The surface this binder covers is a sheet of beta strands, lined with aromatic and aliphatic side chains and edged by loops that carry acidic residues. It belongs to a DUF3224 domain-containing protein from Actinomycetota. The binder is a 64-residue miniprotein that lays its third helix across the sheet, with its first two helices reaching the edges. Every structure and binding outcome here comes from computation, not from measurement.

Target sequence: MPSLAKSSFTIDNRDNTPVEWNGGPMTRARWTKTFTGELTGTSVVELILLGPDGDGPAIYLGVERFDCELAGRKGGFLLIHSASMLGEAHEASWTIVPGSGTGELAGLSGRGEITPEHDLILHYDLEE

Starting binder: GEVDFKKFKTPEEMMEYMKKELGDDAEKRLEFSRRALRVTKDADMRVFLLDQIHIASKLIAKKQ

Here is the predicted structure of the unmutated complex.
């Protein structure tokens, strides 16, 4: 059965760089975060943000590297996350990258969810 | 109503406004977030808004 960990975070440093991508606008972003709650620690996320250009699509994609303690285990992992608005369609996902766990978090897998309060909930399994 | 979305400097400010003015009304939260996203350029605000759009959309679908 998957475990749950709910955590709040702050974005401690924001490095947002607008760039051109084949004539269109793109933002590259790098943020550092501090997590408190059931996961404690820090992360760095690398993001690409696209749109909107007028009424066009809006997207973000990110890979976030955690250095943390979860369920009393110290280590790291990668979370890939994205969200999009494509016309009326709305999609988002947050996935713990299988095989990315380090230290005491080796074997970590699962997914994430964001609450309306913009907190992170991890639904995770730890390999025994 | 009419909202000046440029007055919000952080996702936290926008979240507090949404909690106060829109409460748990998923349809209002969706409309607010879509309208804000169309005019918002700050990266952290856009991530927040795309997340809010997804959350509100899931809540609306769940009520069906």

Each mutant is compared with the parent, meaning the best design so far.

The first mutant pairs R46A with L50E in helix 3. The binder's R46 only grazes the target around P52, while L50 lies against target residues A58, I59, Y60, S84 and M85. The predicted verdict is affinity retained. A46 rests on P52, and E50 keeps the leucine's partners except S84. Glutamate's methylene groups may stand in for part of the leucine, though neither replacement is tested alone.

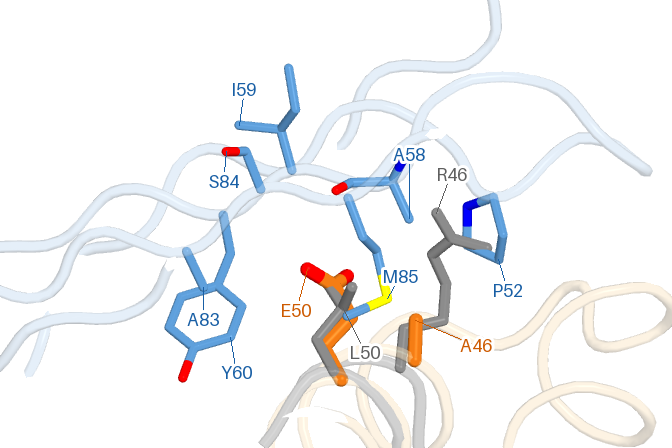
L50E and R46A near target P52, A58, Y60 and M85, with old side chains in gray, new ones in orange and target residues in blue. Here and below, any dashes link polar atoms that lie close in one sampled model; the text counts only contacts that most of the models share.

Next come R29E and V47N. R29, in helix 2, brushes the target's P116, and V47, in helix 3, sits against its W31 and Y60. When you put both into the binder, predicted affinity falls sharply. No reliable bound structure emerges, so there are no new contacts to read. A polar amide plausibly suits those aromatic rings poorly, but the charge reversal at 29 could also contribute.

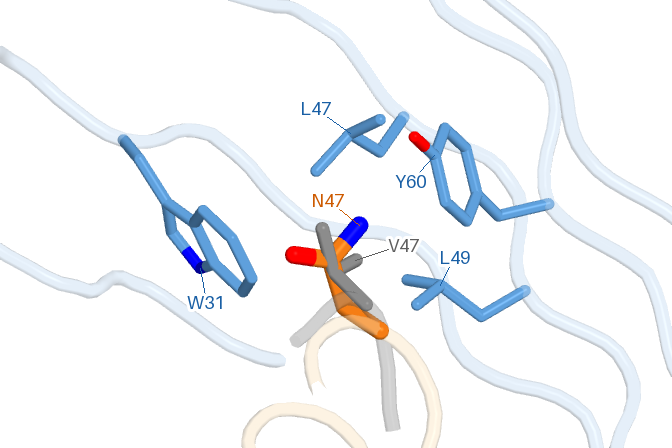
V47N beside target W31, L47, L49 and Y60.

L37A and R38F alter neighbors in helix 2, where L37 touches the target's A58 and M85 and R38 forms a salt bridge with its D55. The pair is likely detrimental to binding. Both new side chains merely skim the target's loop around P52, and the binder's R34 loses its hold on M85 and E88. The cost probably reflects lost packing, lost charge pairing or both.

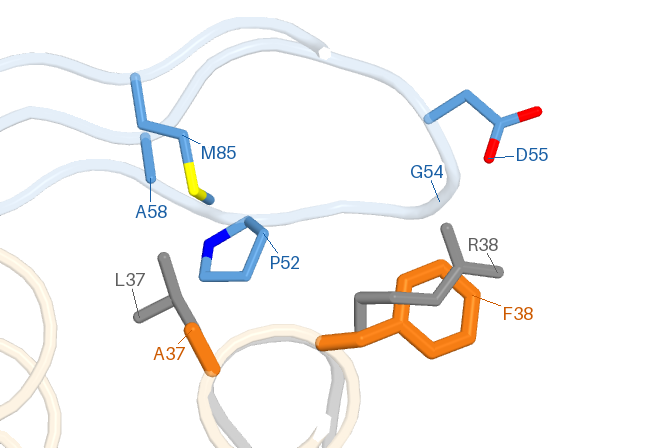
L37A and R38F near target P52, G54, D55, A58 and M85.

R38V changes only the arginine that pairs with the target's D55. If it is introduced, binding is expected to stay about the same. Valine makes no salt bridge and hardly reaches target P52. That bridge therefore seems dispensable, which points to L37A, or the bulk of phenylalanine, as the previous mutant's trouble.

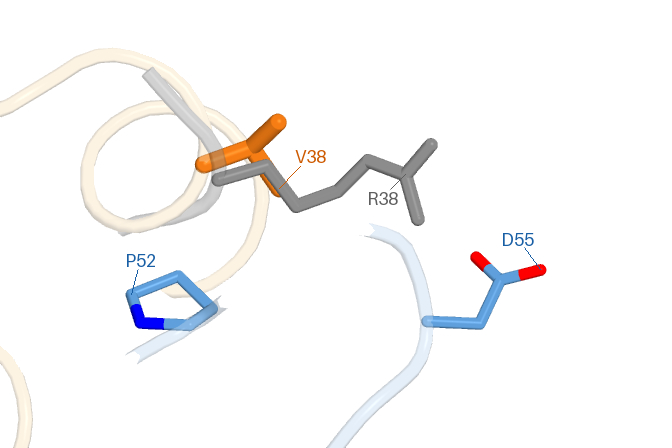
R38V with target P52 and D55.

D51K reverses a charge in the middle of helix 3, where D51 hydrogen bonds to the target's Y60 and H118. Here the prediction is greatly diminished affinity. The lysine reaches target W94 and I114, but loses the hydrogen bonds and comes close to the target's K33. Repulsion between like charges, in largely nonpolar surroundings, is a likely cause.

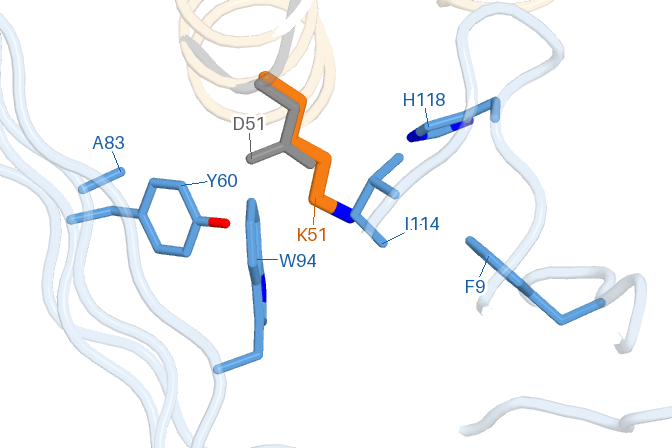
D51K among target Y60, W94, I114 and H118.

One turn along, H54Q replaces a histidine that lies on the target's A92 and W94. With it in the binder, modelled affinity falls. Glutamine touches the same residues, while the binder's R34 loses its salt bridge to E88. A flat ring probably fits this patch better than a flexible amide does.

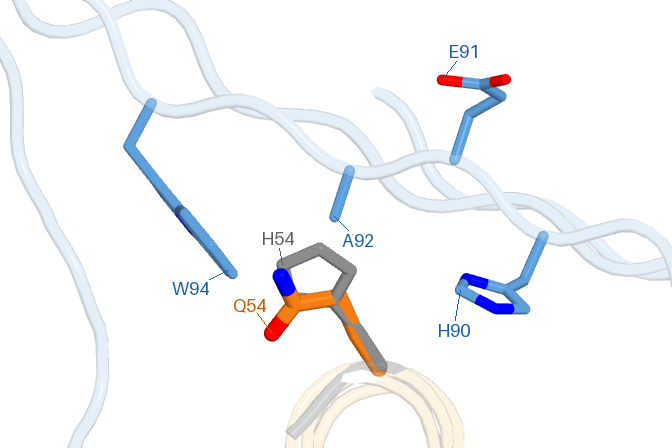
H54Q near target H90, E91, A92 and W94.

D51L returns to the aspartate that bonds with target Y60 and H118. This replacement is likely neutral for binding. Leucine nestles against Y60, W94 and I114, and the binder's H54 trades its contact with W94 for a hydrogen bond to H90. Nonpolar packing apparently makes up for the aspartate's lost bonds, without the charge that lysine brings.

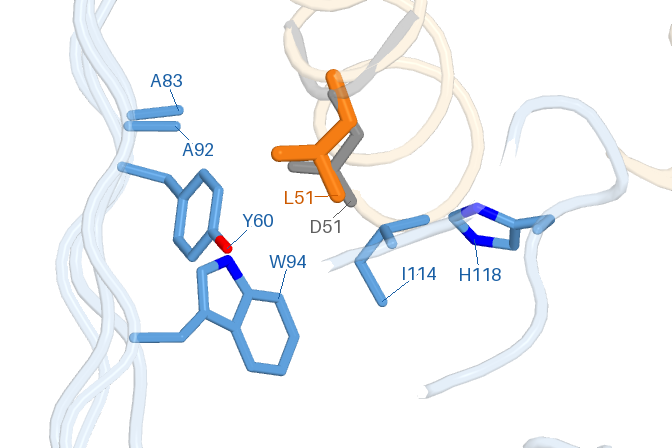
D51L among target Y60, W94, I114 and H118.

I55V trims a methyl group from a helix 3 residue that meets the target's I114, T115 and P116. If it goes in, binding is predicted to improve. Valine keeps those partners, and the binder's D51 now also touches I114. The smaller side chain may let the helix settle more snugly. This mutant becomes the parent.

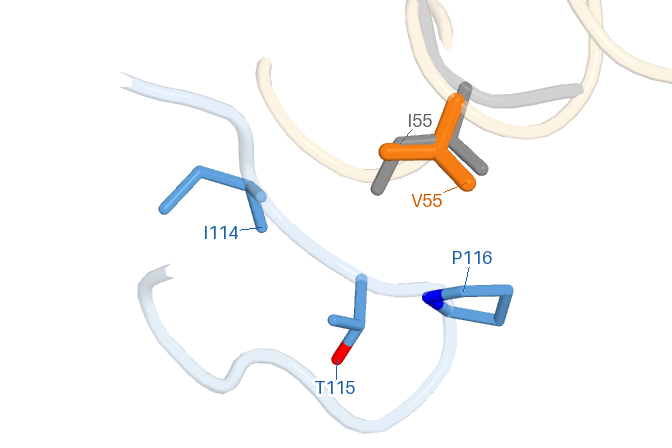
I55V against target I114, T115 and P116.

The next mutant combines R46I and H54Y. In this parent, R46 touches the target's P52 and hydrogen bonds to its G51 backbone, while H54 lies on A92 and W94. The computed result is improved affinity. I46 leans on target L49 and P52, and Y54 adds E91 to the histidine's partners. A nonpolar side chain and a larger ring both look well matched to their sites, but the credit cannot be divided. Both are carried forward.

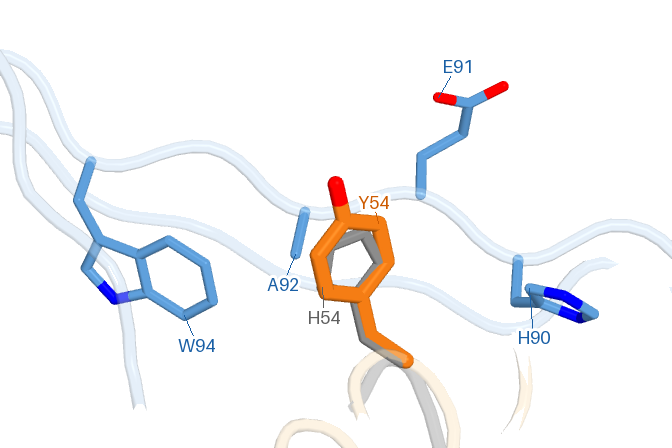
H54Y with target H90, E91, A92 and W94.

F48N now accompanies D51L. Both old residues touch the target's H118, and D51 also hydrogen bonds to it and to Y60. When you make these replacements, predicted affinity drops steeply. N48 scarcely reaches H118, and L51 touches W94 and H118 but not Y60. Since D51L was tolerated earlier, losing the phenylalanine is a natural suspect. The parent has changed since then, however, and leucine may fit less well alongside Y54 and V55.

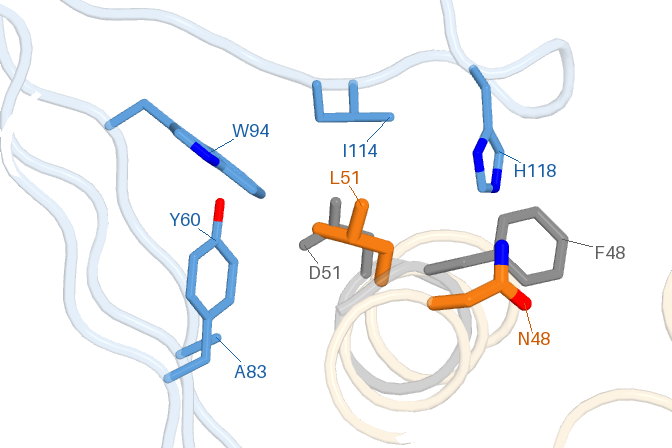
F48N and D51L near target Y60, W94, I114 and H118.

L37F and S57A come next. L37 sits against the target's P52, A58 and M85, and S57, late in helix 3, hydrogen bonds to its H90. Together they are likely to harm binding. F37 keeps the leucine's partners and A57 still touches H90, but the hydrogen bond is gone. The binder's A43, D44 and L50 also shed contacts, so the larger ring may be nudging helix 3 out of place.

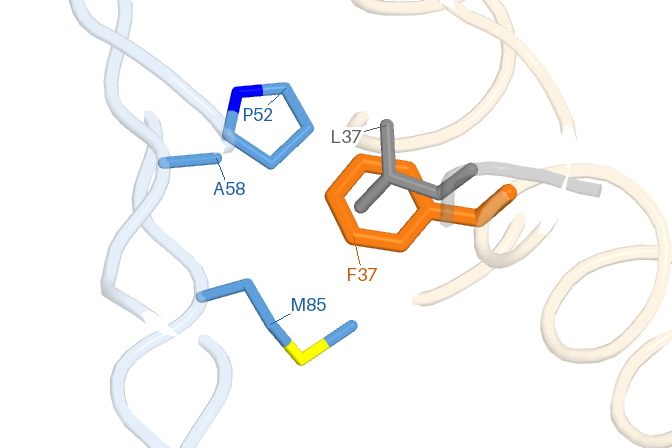
L37F with target P52, A58 and M85.

M15L and T40A lie at the margins. M15, in helix 1, touches the target's E117, and T40, in the loop before helix 3, just grazes its P52. If both are introduced, binding is expected to improve. The new residues make much the same contacts, and the binder's A43 gains one with target W31. That does little to explain the gain or to show which replacement matters. Both join the parent.

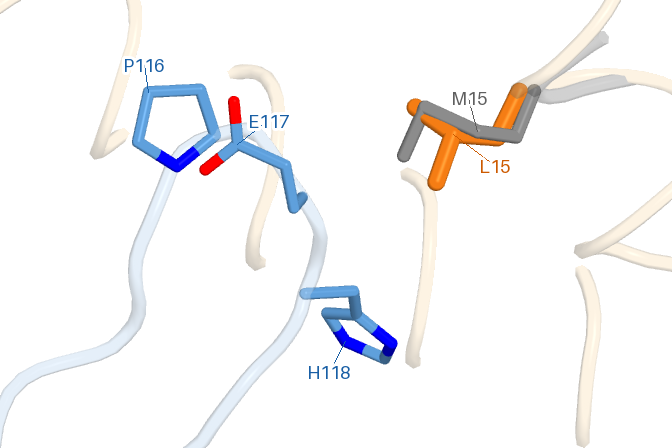
M15L near target P116, E117 and H118.

I46Q puts a polar side chain where isoleucine rests on the target's L49 and P52. The prediction is diminished affinity. Glutamine keeps L49 and hydrogen bonds to the G51 backbone, as arginine did, but gives up P52. The binder's A43 and L50 also lose touch with W31 and A83, respectively. Nonpolar packing seems to be worth more here than that hydrogen bond.

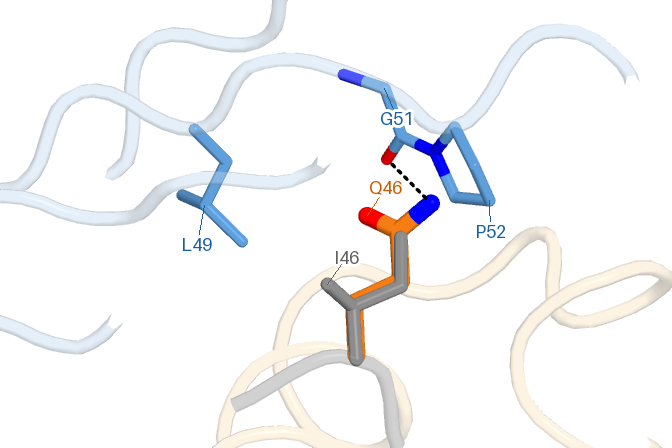
I46Q beside target L49, G51 and P52.

A43P and A61K sit at opposite ends of helix 3. A43 touches the target's W31 and L49, whereas A61 has no lasting contact. With both in the binder, predicted affinity holds. P43 keeps L49 and exchanges W31 for N16, and K61 stays clear of the target. Proline is often tolerated in a helix's first turn, which probably applies here. The parent stays as it is.

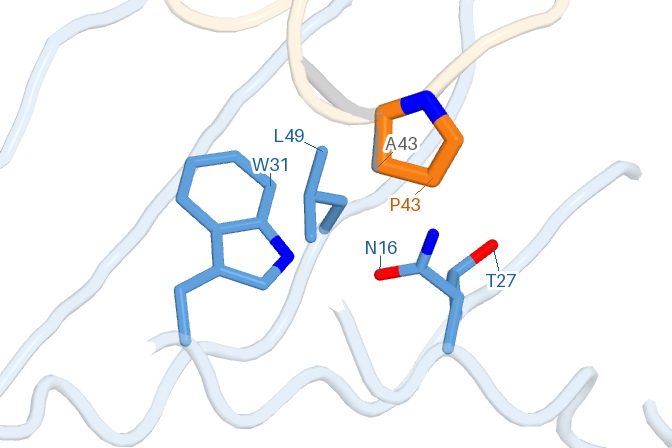
A43P near target N16, T27, W31 and L49.

V47I and S57E enlarge the valine on target W31 and Y60 and the serine that bonds to target H90. The combination is likely detrimental to binding. I47 adds a contact with L49, but the binder's A43 comes away from W31 and L49, and its L50 from I59. E57 touches H90 without the hydrogen bond. Crowding at 47 could be responsible, as could the new charge at 57.

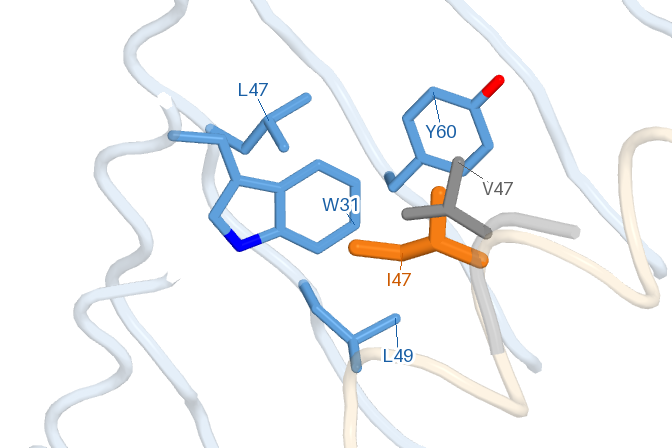
V47I among target W31, L47, L49 and Y60.

S57G on its own removes the side chain that hydrogen bonds to the target's H90. If it is introduced, modelled binding stays about the same. Glycine makes only a glancing contact with H90, so the bond appears optional. This shifts suspicion toward L37F and V47I in the earlier pairs, although alanine and glutamate need not behave like glycine.

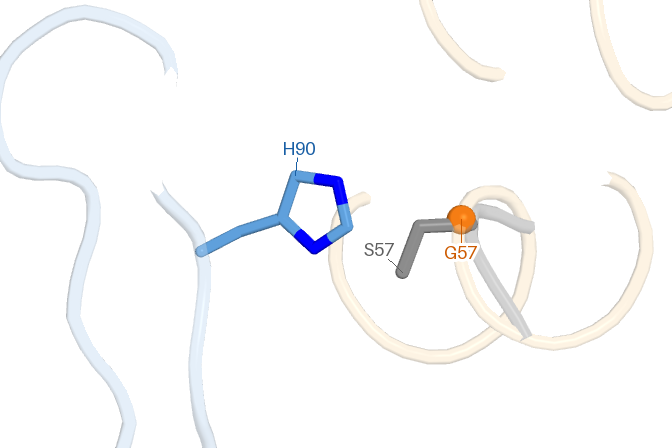
S57G next to target H90.

R34K and D44E each preserve a charge. R34, in helix 2, touches the target's M85 and pairs with its E88, while D44, in helix 3, touches W31 and pairs with R14. The computed outcome is affinity retained. Both salt bridges survive, K34 adds a hydrogen bond to target H90, and E44 reaches I11. With the charges still matched, the exact side chains seem to matter little.

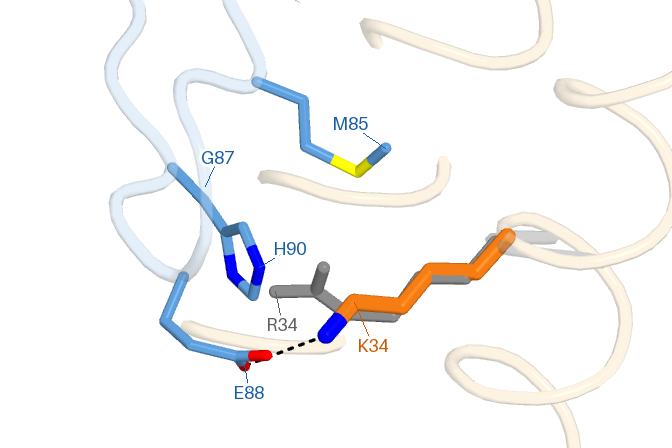
R34K near target M85, G87, E88 and H90.

The best design overall is the parent that carries M15L, T40A, R46I, H54Y and I55V. It is predicted to bind far better than the starting binder, and its interface is modelled with confidence.

Final binder: GEVDFKKFKTPEEMLEYMKKELGDDAEKRLEFSRRALRVAKDADMIVFLLDQIYVASKLIAKKQ

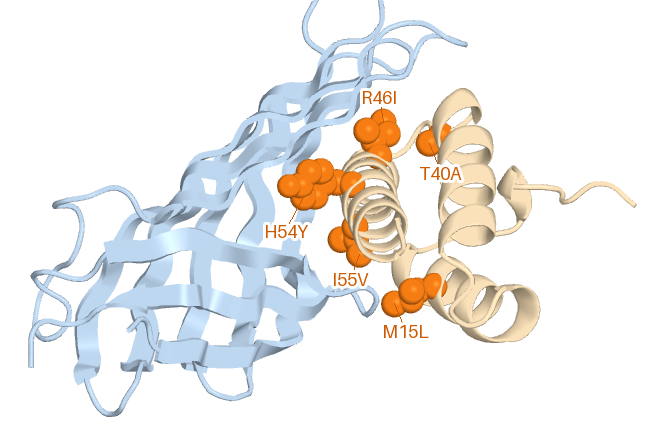
The final complex, with the target in pale blue, the binder in pale orange and the side chains that differ from the start as orange spheres.

What the predictions favor against this target is a closely fitted, mostly nonpolar helix 3. They prefer isoleucine at binder position 46 against target L49 and P52, valine at 47 against W31 and Y60, an aromatic ring at 54 over A92 and W94, and a compact valine at 55 against I114 through P116. Leucines at 37 and 50 cover the patch around target A58 and M85, although glutamate at 50 is tolerated alongside R46A. Aspartate at 51, bonded to target Y60 and H118, is the safer choice there, with phenylalanine kept at 48.

At the margins, the predictions favor L15 and A40 as a pair. They accept either arginine or lysine at 34, facing target E88, and either acid at 44, facing target R14, while the salt bridge from 38 and the hydrogen bond from 57 can each be spared. They argue against lysine at 51 and glutamine at 46 or 54. On the weaker evidence of paired replacements, they also discourage asparagine at 47 or 48, extra bulk at 47, and shrinking or enlarging the leucine at 37.